Q: How does a small helical protein grip a stretch of β-sheet where greasy side chains lie among charged ones? That is the problem posed by this site on acyl-coenzyme A thioesterase THEM4, from Bacteroidales.

The target sequence is: MKKIINPWIDTQGFNCIACCPTNKQGLHLEFFEEGDDIFTRWKPDDNFQGWMDTLHGGIQALLIDETAGWVVCRKLQTTGVTSKMEIQYLKPVSTKLDHLTVRARIARTMRNLAFIDAEVYDSDGTVCTKASLLFFCASKEKAAKELGFTACEVEE

The starting minibinder, of 88 residues, is: GKITYEEVMKMIKEVDPEDPAEALEVFKALKQFLDQIEESGENIEENMDKLNFLIEQLVIKMMDKAGSFTDPRVDRFFSALEDYLDNN

A model of the two together, with the target as the first chain:
Amino acid sequence: MKKIINPWIDTQGFNCIACCPTNKQGLHLEFFEEGDDIFTRWKPDDNFQGWMDTLHGGIQALLIDETAGWVVCRKLQTTGVTSKMEIQYLKPVSTKLDHLTVRARIARTMRNLAFIDAEVYDSDGTVCTKASLLFFCASKEKAAKELGFTACEVEE
Amino acid sequence: GKITYEEVMKMIKEVDPEDPAEALEVFKALKQFLDQIEESGENIEENMDKLNFLIEQLVIKMMDKAGSFTDPRVDRFFSALEDYLDNN
């Protein structure tokens, strides 16, 4: 697996709740490429619960959405916005886990549309949540001009 | 005549995407809109964004009809649309 280099780290105004390392309220996610998959590992805690000891479903949606966005950046080398997300919550995710893992990949593309499948795994590798997402991707020119996107590279 | 963004959007909102004749009329309208963008050469980036949004709305219409992103009907619908736009 290879770690994804965040191209926005030094961009003025960058403060993403999911991946900006200096957002004091953020999750500070880091992302990795492994074959067709983009993934992150994250240690939940009780600050993110919905019901007691249970990870809020909305935090799972945030994790999924961010991971899918990095699929677009890394695999399609552009930016995109989420148009639609379908989430199926199969098993509660404990805030006491040592970690959880979110994986996502391209299911198909058509012109500027990207379909992305994603899953949330607990520490034992059990699939707790599945999602399908539709992204509306920017042209490479628009991504560069409006969002400062240069490239989404990985560390060697 | 020229076809407008609003006319195509109305067709998309009214279409039964599983009716082949209705779907084809929407495909033709999308192709006409694309051809107009290319022929005019004006505001290409903005108008391509409009076209892509129309395509997205049509896709959502099919997804709503099928009830799931994973239904094979959605994938077949996409393939038919892509083939039409590329070959006509």

A: It has to cover nonpolar surface while leaving polar groups with partners or water. This binder approaches with helices 3 and 4 and the loop between them. All structures here are model-generated, and binding effects are predicted by scoring them, not measured. Each candidate is built on the incumbent, the best design so far, and compared with it.

Q: What does leucine in place of Asn52, on helix 3, do?

A: The candidate is inferior by the score. Asparagine hydrogen-bonds to target Asn112 and rests against Phe136. Leucine cannot make that bond, a plausible cost, though its own placement is uncertain.

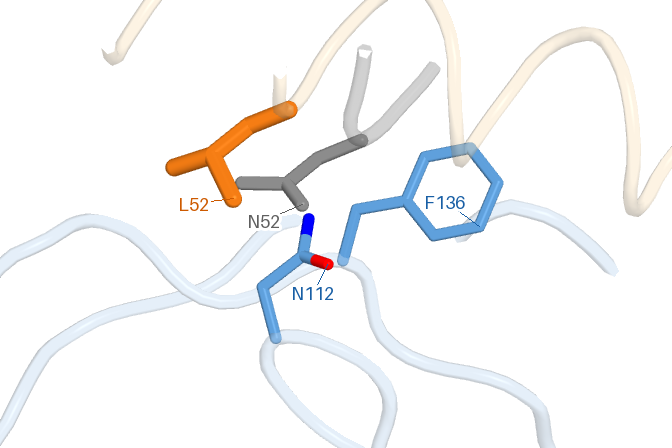
Leucine (orange) in place of binder Asn52 (gray), with target Asn112 and Phe136 in blue. Each close-up shows one of several predicted models, with close polar atoms joined by dashes; the text follows the consensus of the predictions, so the two can differ.

Q: And lysine in place of Phe78, on helix 4?

A: By the score, that is far inferior. The phenyl ring lies against target Arg108, Met110 and Phe115. Lysine has no reliable modelled position, but a positive charge probably suits neither the greasy residues nor the arginine.

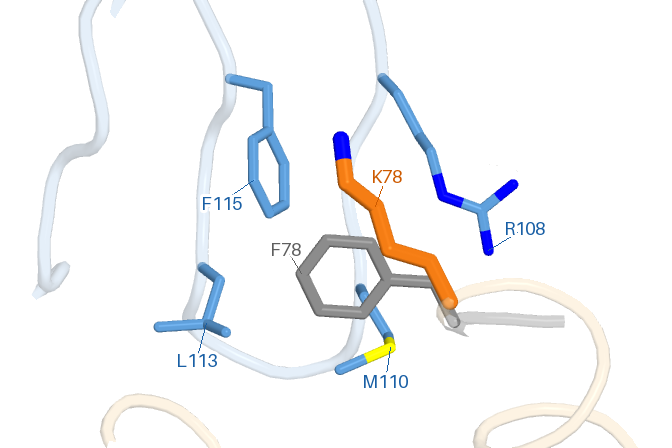
Lysine in place of Phe78, near target Arg108, Met110 and Phe115.

Q: What about isoleucine in place of Phe69, in the loop?

A: It is superior by the score and becomes the incumbent. Isoleucine keeps the ring's contacts with target Lys84, Glu86, Ser132 and Leu133, adds Phe115, and makes a backbone hydrogen bond to Glu86. The smaller side chain may let the loop settle against the strand. Binder Asn52 also gains a hydrogen bond to target Arg111.

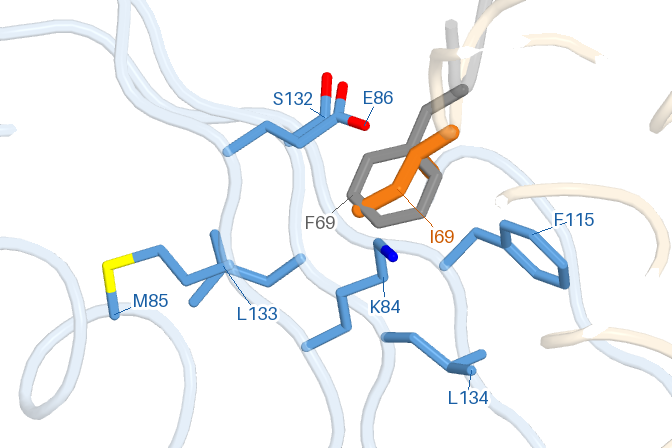
Isoleucine in place of Phe69, near target Lys84, Glu86 and Phe115.

Q: How does lysine in place of Glu45, on helix 3, fare?

A: It is inferior by the score. Glutamate sits near the like charge of target Glu141, so lysine, which touches that residue, looks attractive. However, binder Asn52 loses contact with target Phe136, binder Phe78 leaves target Arg108, and binder Glu56 switches its hydrogen bond from target Ser83 to Asn112. These shifts may outweigh the relief.

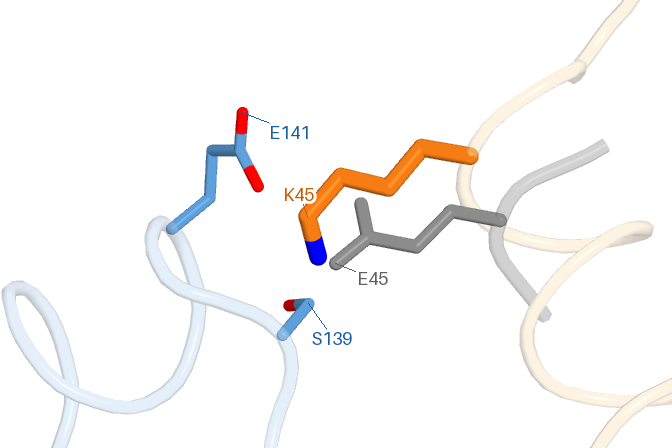
Lysine in place of Glu45, near target Ser139 and Glu141.

Q: What happens with valine in place of Ile69?

A: The score rates it far inferior. One carbon shorter, valine keeps the backbone bond to target Glu86 but misses Ser132 and Leu133. Elsewhere, contacts with target Arg108 and Arg111 are lost too, so side-chain size need not be the whole explanation.

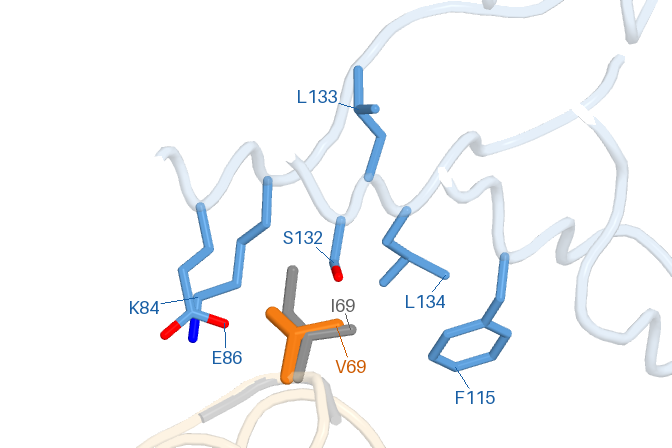
Valine in place of Ile69, near target Glu86, Ser132 and Leu133.

Q: And lysine in place of Ile69?

A: Far inferior by the score as well, so isoleucine stays. Lysine cannot be placed with confidence. Its charge is presumably unwelcome where isoleucine nestles beside target Phe115 and the positive Lys84.

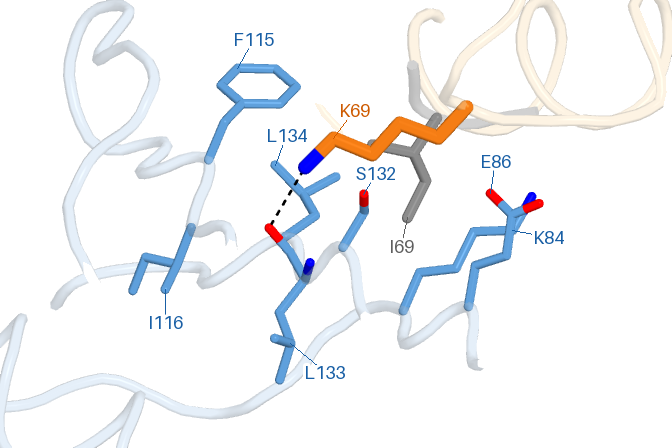
Lysine in place of Ile69, near target Lys84, Glu86 and Phe115.

Q: What of alanine in place of Glu45, with arginine in place of Glu82 on helix 4?

A: Together they are far inferior by the score, and neither new residue has a dependable position. Alanine removes the like charge near target Glu141, but Glu82 had a salt bridge with target Arg108 and touched Met110. Setting arginine against arginine is a likely cost, although the pair does not isolate it.

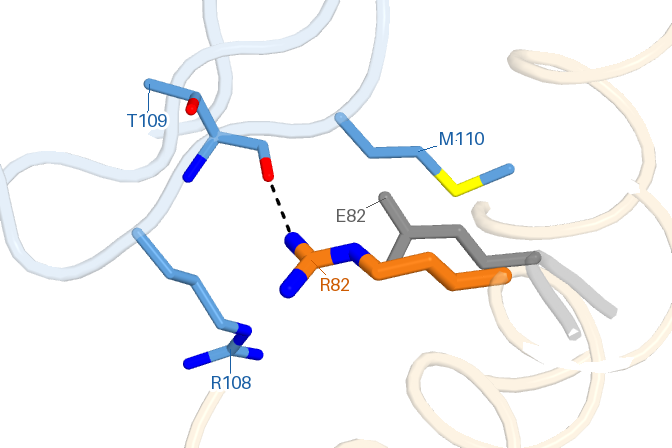
Arginine in place of Glu82, near target Arg108 and Met110.

Q: Suppose helix 3 has glutamate in place of Asp49 and leucine in place of Ile60?

A: This candidate is superior by the score, and both replacements carry forward. Ile60 only grazes target Ser83 and Leu134, whereas leucine, which branches farther from the backbone, lies against Lys84 and Phe136. Position 49 trades its salt bridge with target Lys142 for a glancing contact. Better packing may explain the gain, but neither replacement is assessed alone here.

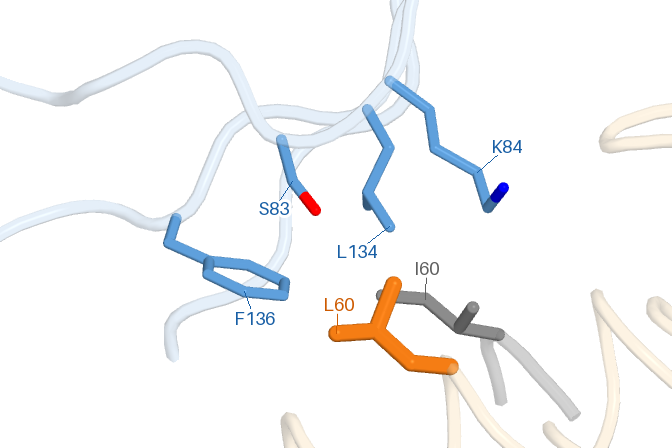
Leucine in place of Ile60, near target Lys84, Leu134 and Phe136.

Q: What does glutamine in place of Glu56, on the same helix, bring?

A: A tie by the score, so the incumbent stands. Both residues touch target Phe136. Glutamate hydrogen-bonds to target Asn112, while glutamine bonds to Ser83 and touches Leu113. Hydrogen bonding may matter more here than charge.

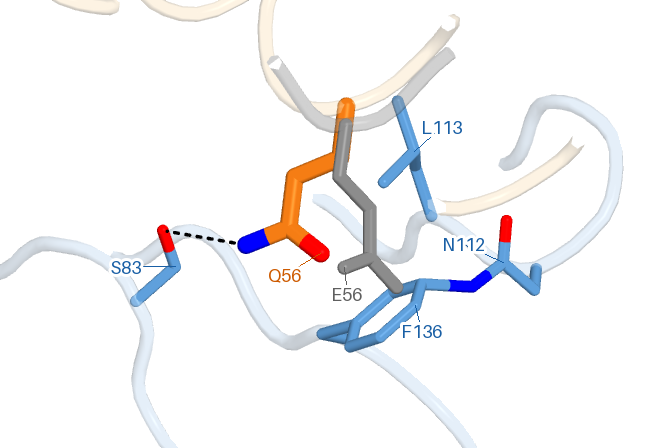
Glutamine in place of Glu56, near target Ser83, Asn112 and Phe136.

Q: How about alanine in place of Ile69, with asparagine in place of Phe78?

A: The pair is about level by the score and is not kept. Alanine retains only the backbone bond to target Glu86, and position 78 moves from target Phe115 to Met110. Binder Glu49 gains a salt bridge with target Lys142. Gains may offset losses, but the contacts do not really explain why alanine is tolerated here when valine alone fares so badly.

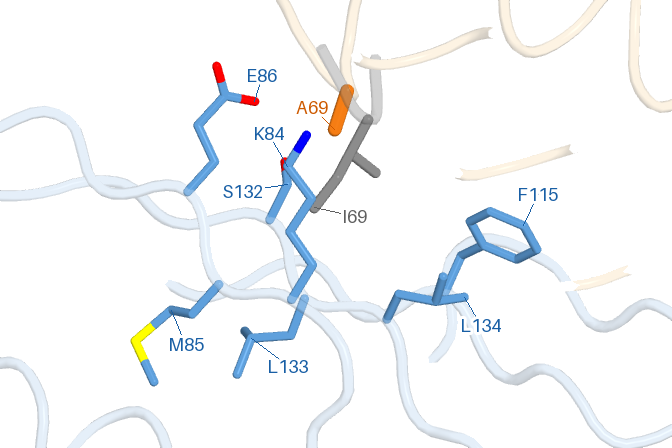
Alanine in place of Ile69, near target Glu86, Phe115 and Leu133.

Q: And isoleucine in place of Leu51, on helix 3?

A: The score is essentially unchanged, and leucine stays. Either side chain merely brushes target Arg111, so branching probably has little to act on.

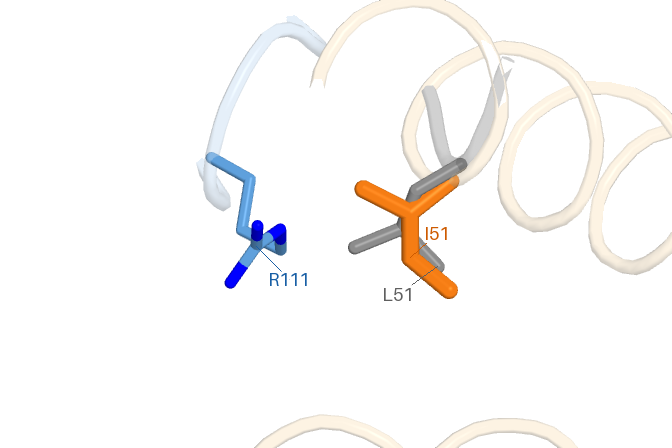
Isoleucine in place of Leu51, near target Arg111.

Q: What about valine in place of Phe78?

A: Far superior by the score, it becomes the incumbent. The ring it replaces now lies only against target Phe115, while valine meets Arg108 and Met110. Binder Ile55 also gains contact with Met110, and binder Asn52 regains its bond to target Arg111. A compact nonpolar residue may let both helices seat better around the methionine.

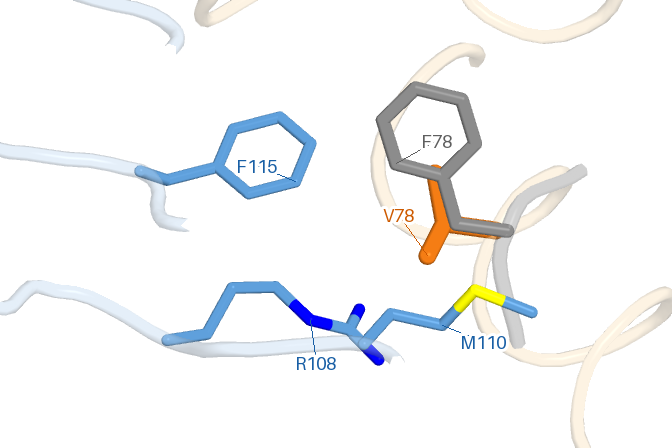
Valine in place of Phe78, near target Arg108, Met110 and Phe115.

Q: What follows from tyrosine in place of Phe53, on helix 3, and leucine in place of Glu82?

A: That combination is inferior by the score. Position 53 loses its faint touch on target Phe136. Leucine still meets target Met110 but cannot form the salt bridge with Arg108, which seems the likelier of the two costs.

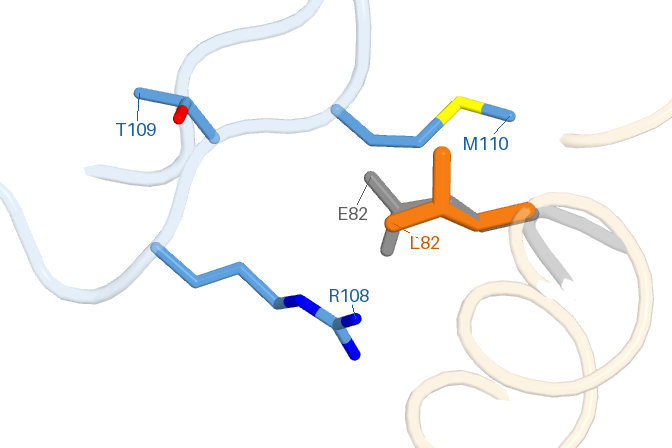
Leucine in place of Glu82, near target Arg108 and Met110.

Q: And aspartate in place of Glu49, restoring the starting residue?

A: The two are comparable by the score, so glutamate remains. Both only skim target Lys142. This suggests that Leu60 supplied the earlier paired gain.

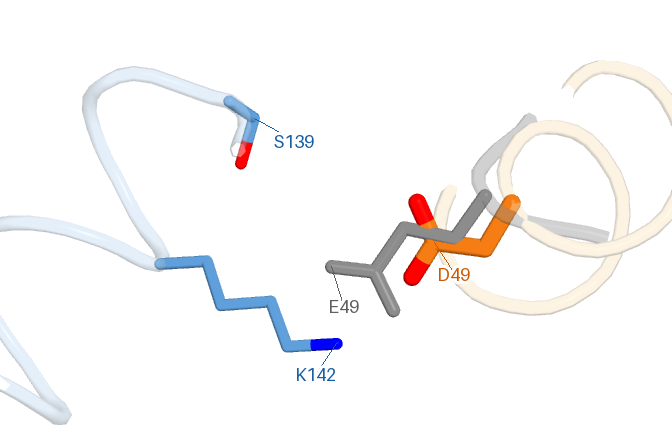
Aspartate in place of Glu49, near target Ser139 and Lys142.

Q: What about alanine in place of both Ile55, on helix 3, and Val78?

A: By the score, the result is inferior. Ala55 keeps target Arg111 but loses Met110, and Ala78 scarcely reaches target Arg108 or Met110. Binder Leu81 also leaves Met110. Together the short side chains appear to cover the methionine too thinly.

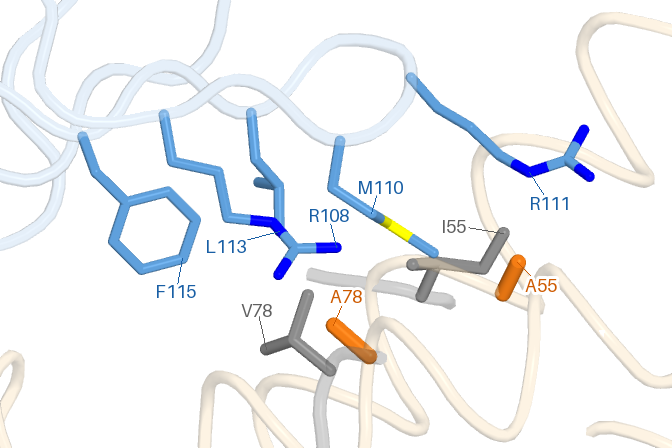
Alanine in place of Ile55 and Val78, near target Arg108, Met110 and Arg111.

Q: How do arginine in place of Glu45 and glutamate in place of Leu51 compare?

A: They are on a par with the incumbent by the score, and neither is kept. Arginine escapes target Glu141 and pairs with Glu146, but approaches the positive Lys145, perhaps cancelling the benefit. Glu51, like leucine, hardly meets target Arg111. That arginine gains a salt bridge with binder Asp86 and loses its bond to binder Asn52.

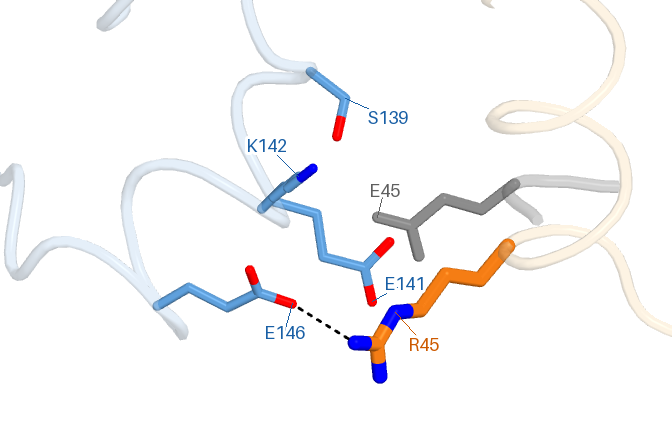
Arginine in place of Glu45, near target Glu141 and Glu146.

Q: And glutamate in place of both Asp75 and Val78, on helix 4?

A: The candidate is far inferior by the score. Asp75 holds target Arg108 through a salt bridge and a backbone hydrogen bond, whereas Glu75 merely leans on it. Glu78 forms its own bridge to that arginine, but binder Ser79 and Glu82 lose their bonds to it. The broken network, and a carboxylate against target Met110 and Phe115, may both contribute.

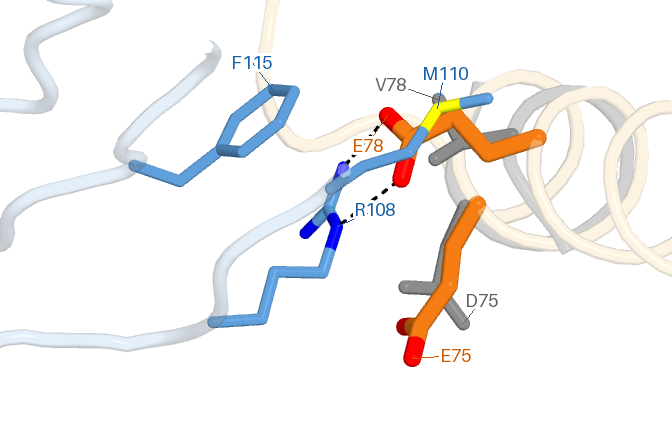
Glutamate in place of Asp75 and Val78, near target Arg108, Met110 and Phe115.

Q: What of leucine in place of Ile55, with asparagine in place of Asp64 on helix 3?

A: The score hardly moves, and the incumbent stays. Leucine only brushes target Met110 and Arg111, where isoleucine makes full contact. Asparagine turns the salt bridge with target Lys84 into a hydrogen bond. The contacts look weaker and do not explain the tie.

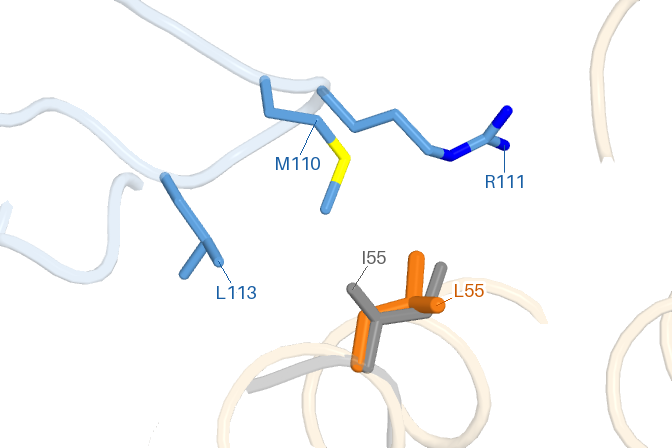
Leucine in place of Ile55, near target Met110, Arg111 and Leu113.

Q: Which design is best overall?

A: The one with Glu49, Leu60, Ile69 and Val78. It is far superior to the start by the score, and its interface is predicted with confidence. Its sequence is: GKITYEEVMKMIKEVDPEDPAEALEVFKALKQFLDQIEESGENIEENMEKLNFLIEQLVLKMMDKAGSITDPRVDRFVSALEDYLDNN

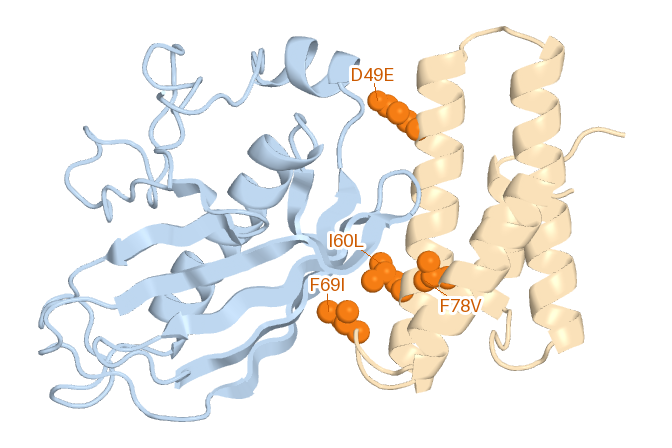
The final complex, with the target pale blue, the binder pale orange and side chains that differ from the start as orange spheres.

Q: So what does this target want from a binder?

A: The predictions favor well-fitted aliphatic side chains bordered by polar partners. Binder Val78, Ile55 and Leu81 cover target Met110, and binder Leu60 lies against target Lys84 and Leu134. In the loop, Ile69 spans the sheet and bonds through its backbone to target Glu86. At both 69 and 78, a smaller branched residue outranks phenylalanine, though smaller is not always better.

Around that core, they favor binder Asp75, Ser79 and Glu82 surrounding target Arg108, and binder Asn52 bonding to target Arg111 and Asn112. Binder positions 56 and 64 appear to accept an acid or an amide, while 49 and 51 seem to matter little.

They disfavor lysine at 69 or 78, leucine at 52, alanine at both 55 and 78, and combinations that break up the network around target Arg108. Reversing the charge at binder position 45 brings no predicted gain, however unfavorable its glutamate looks.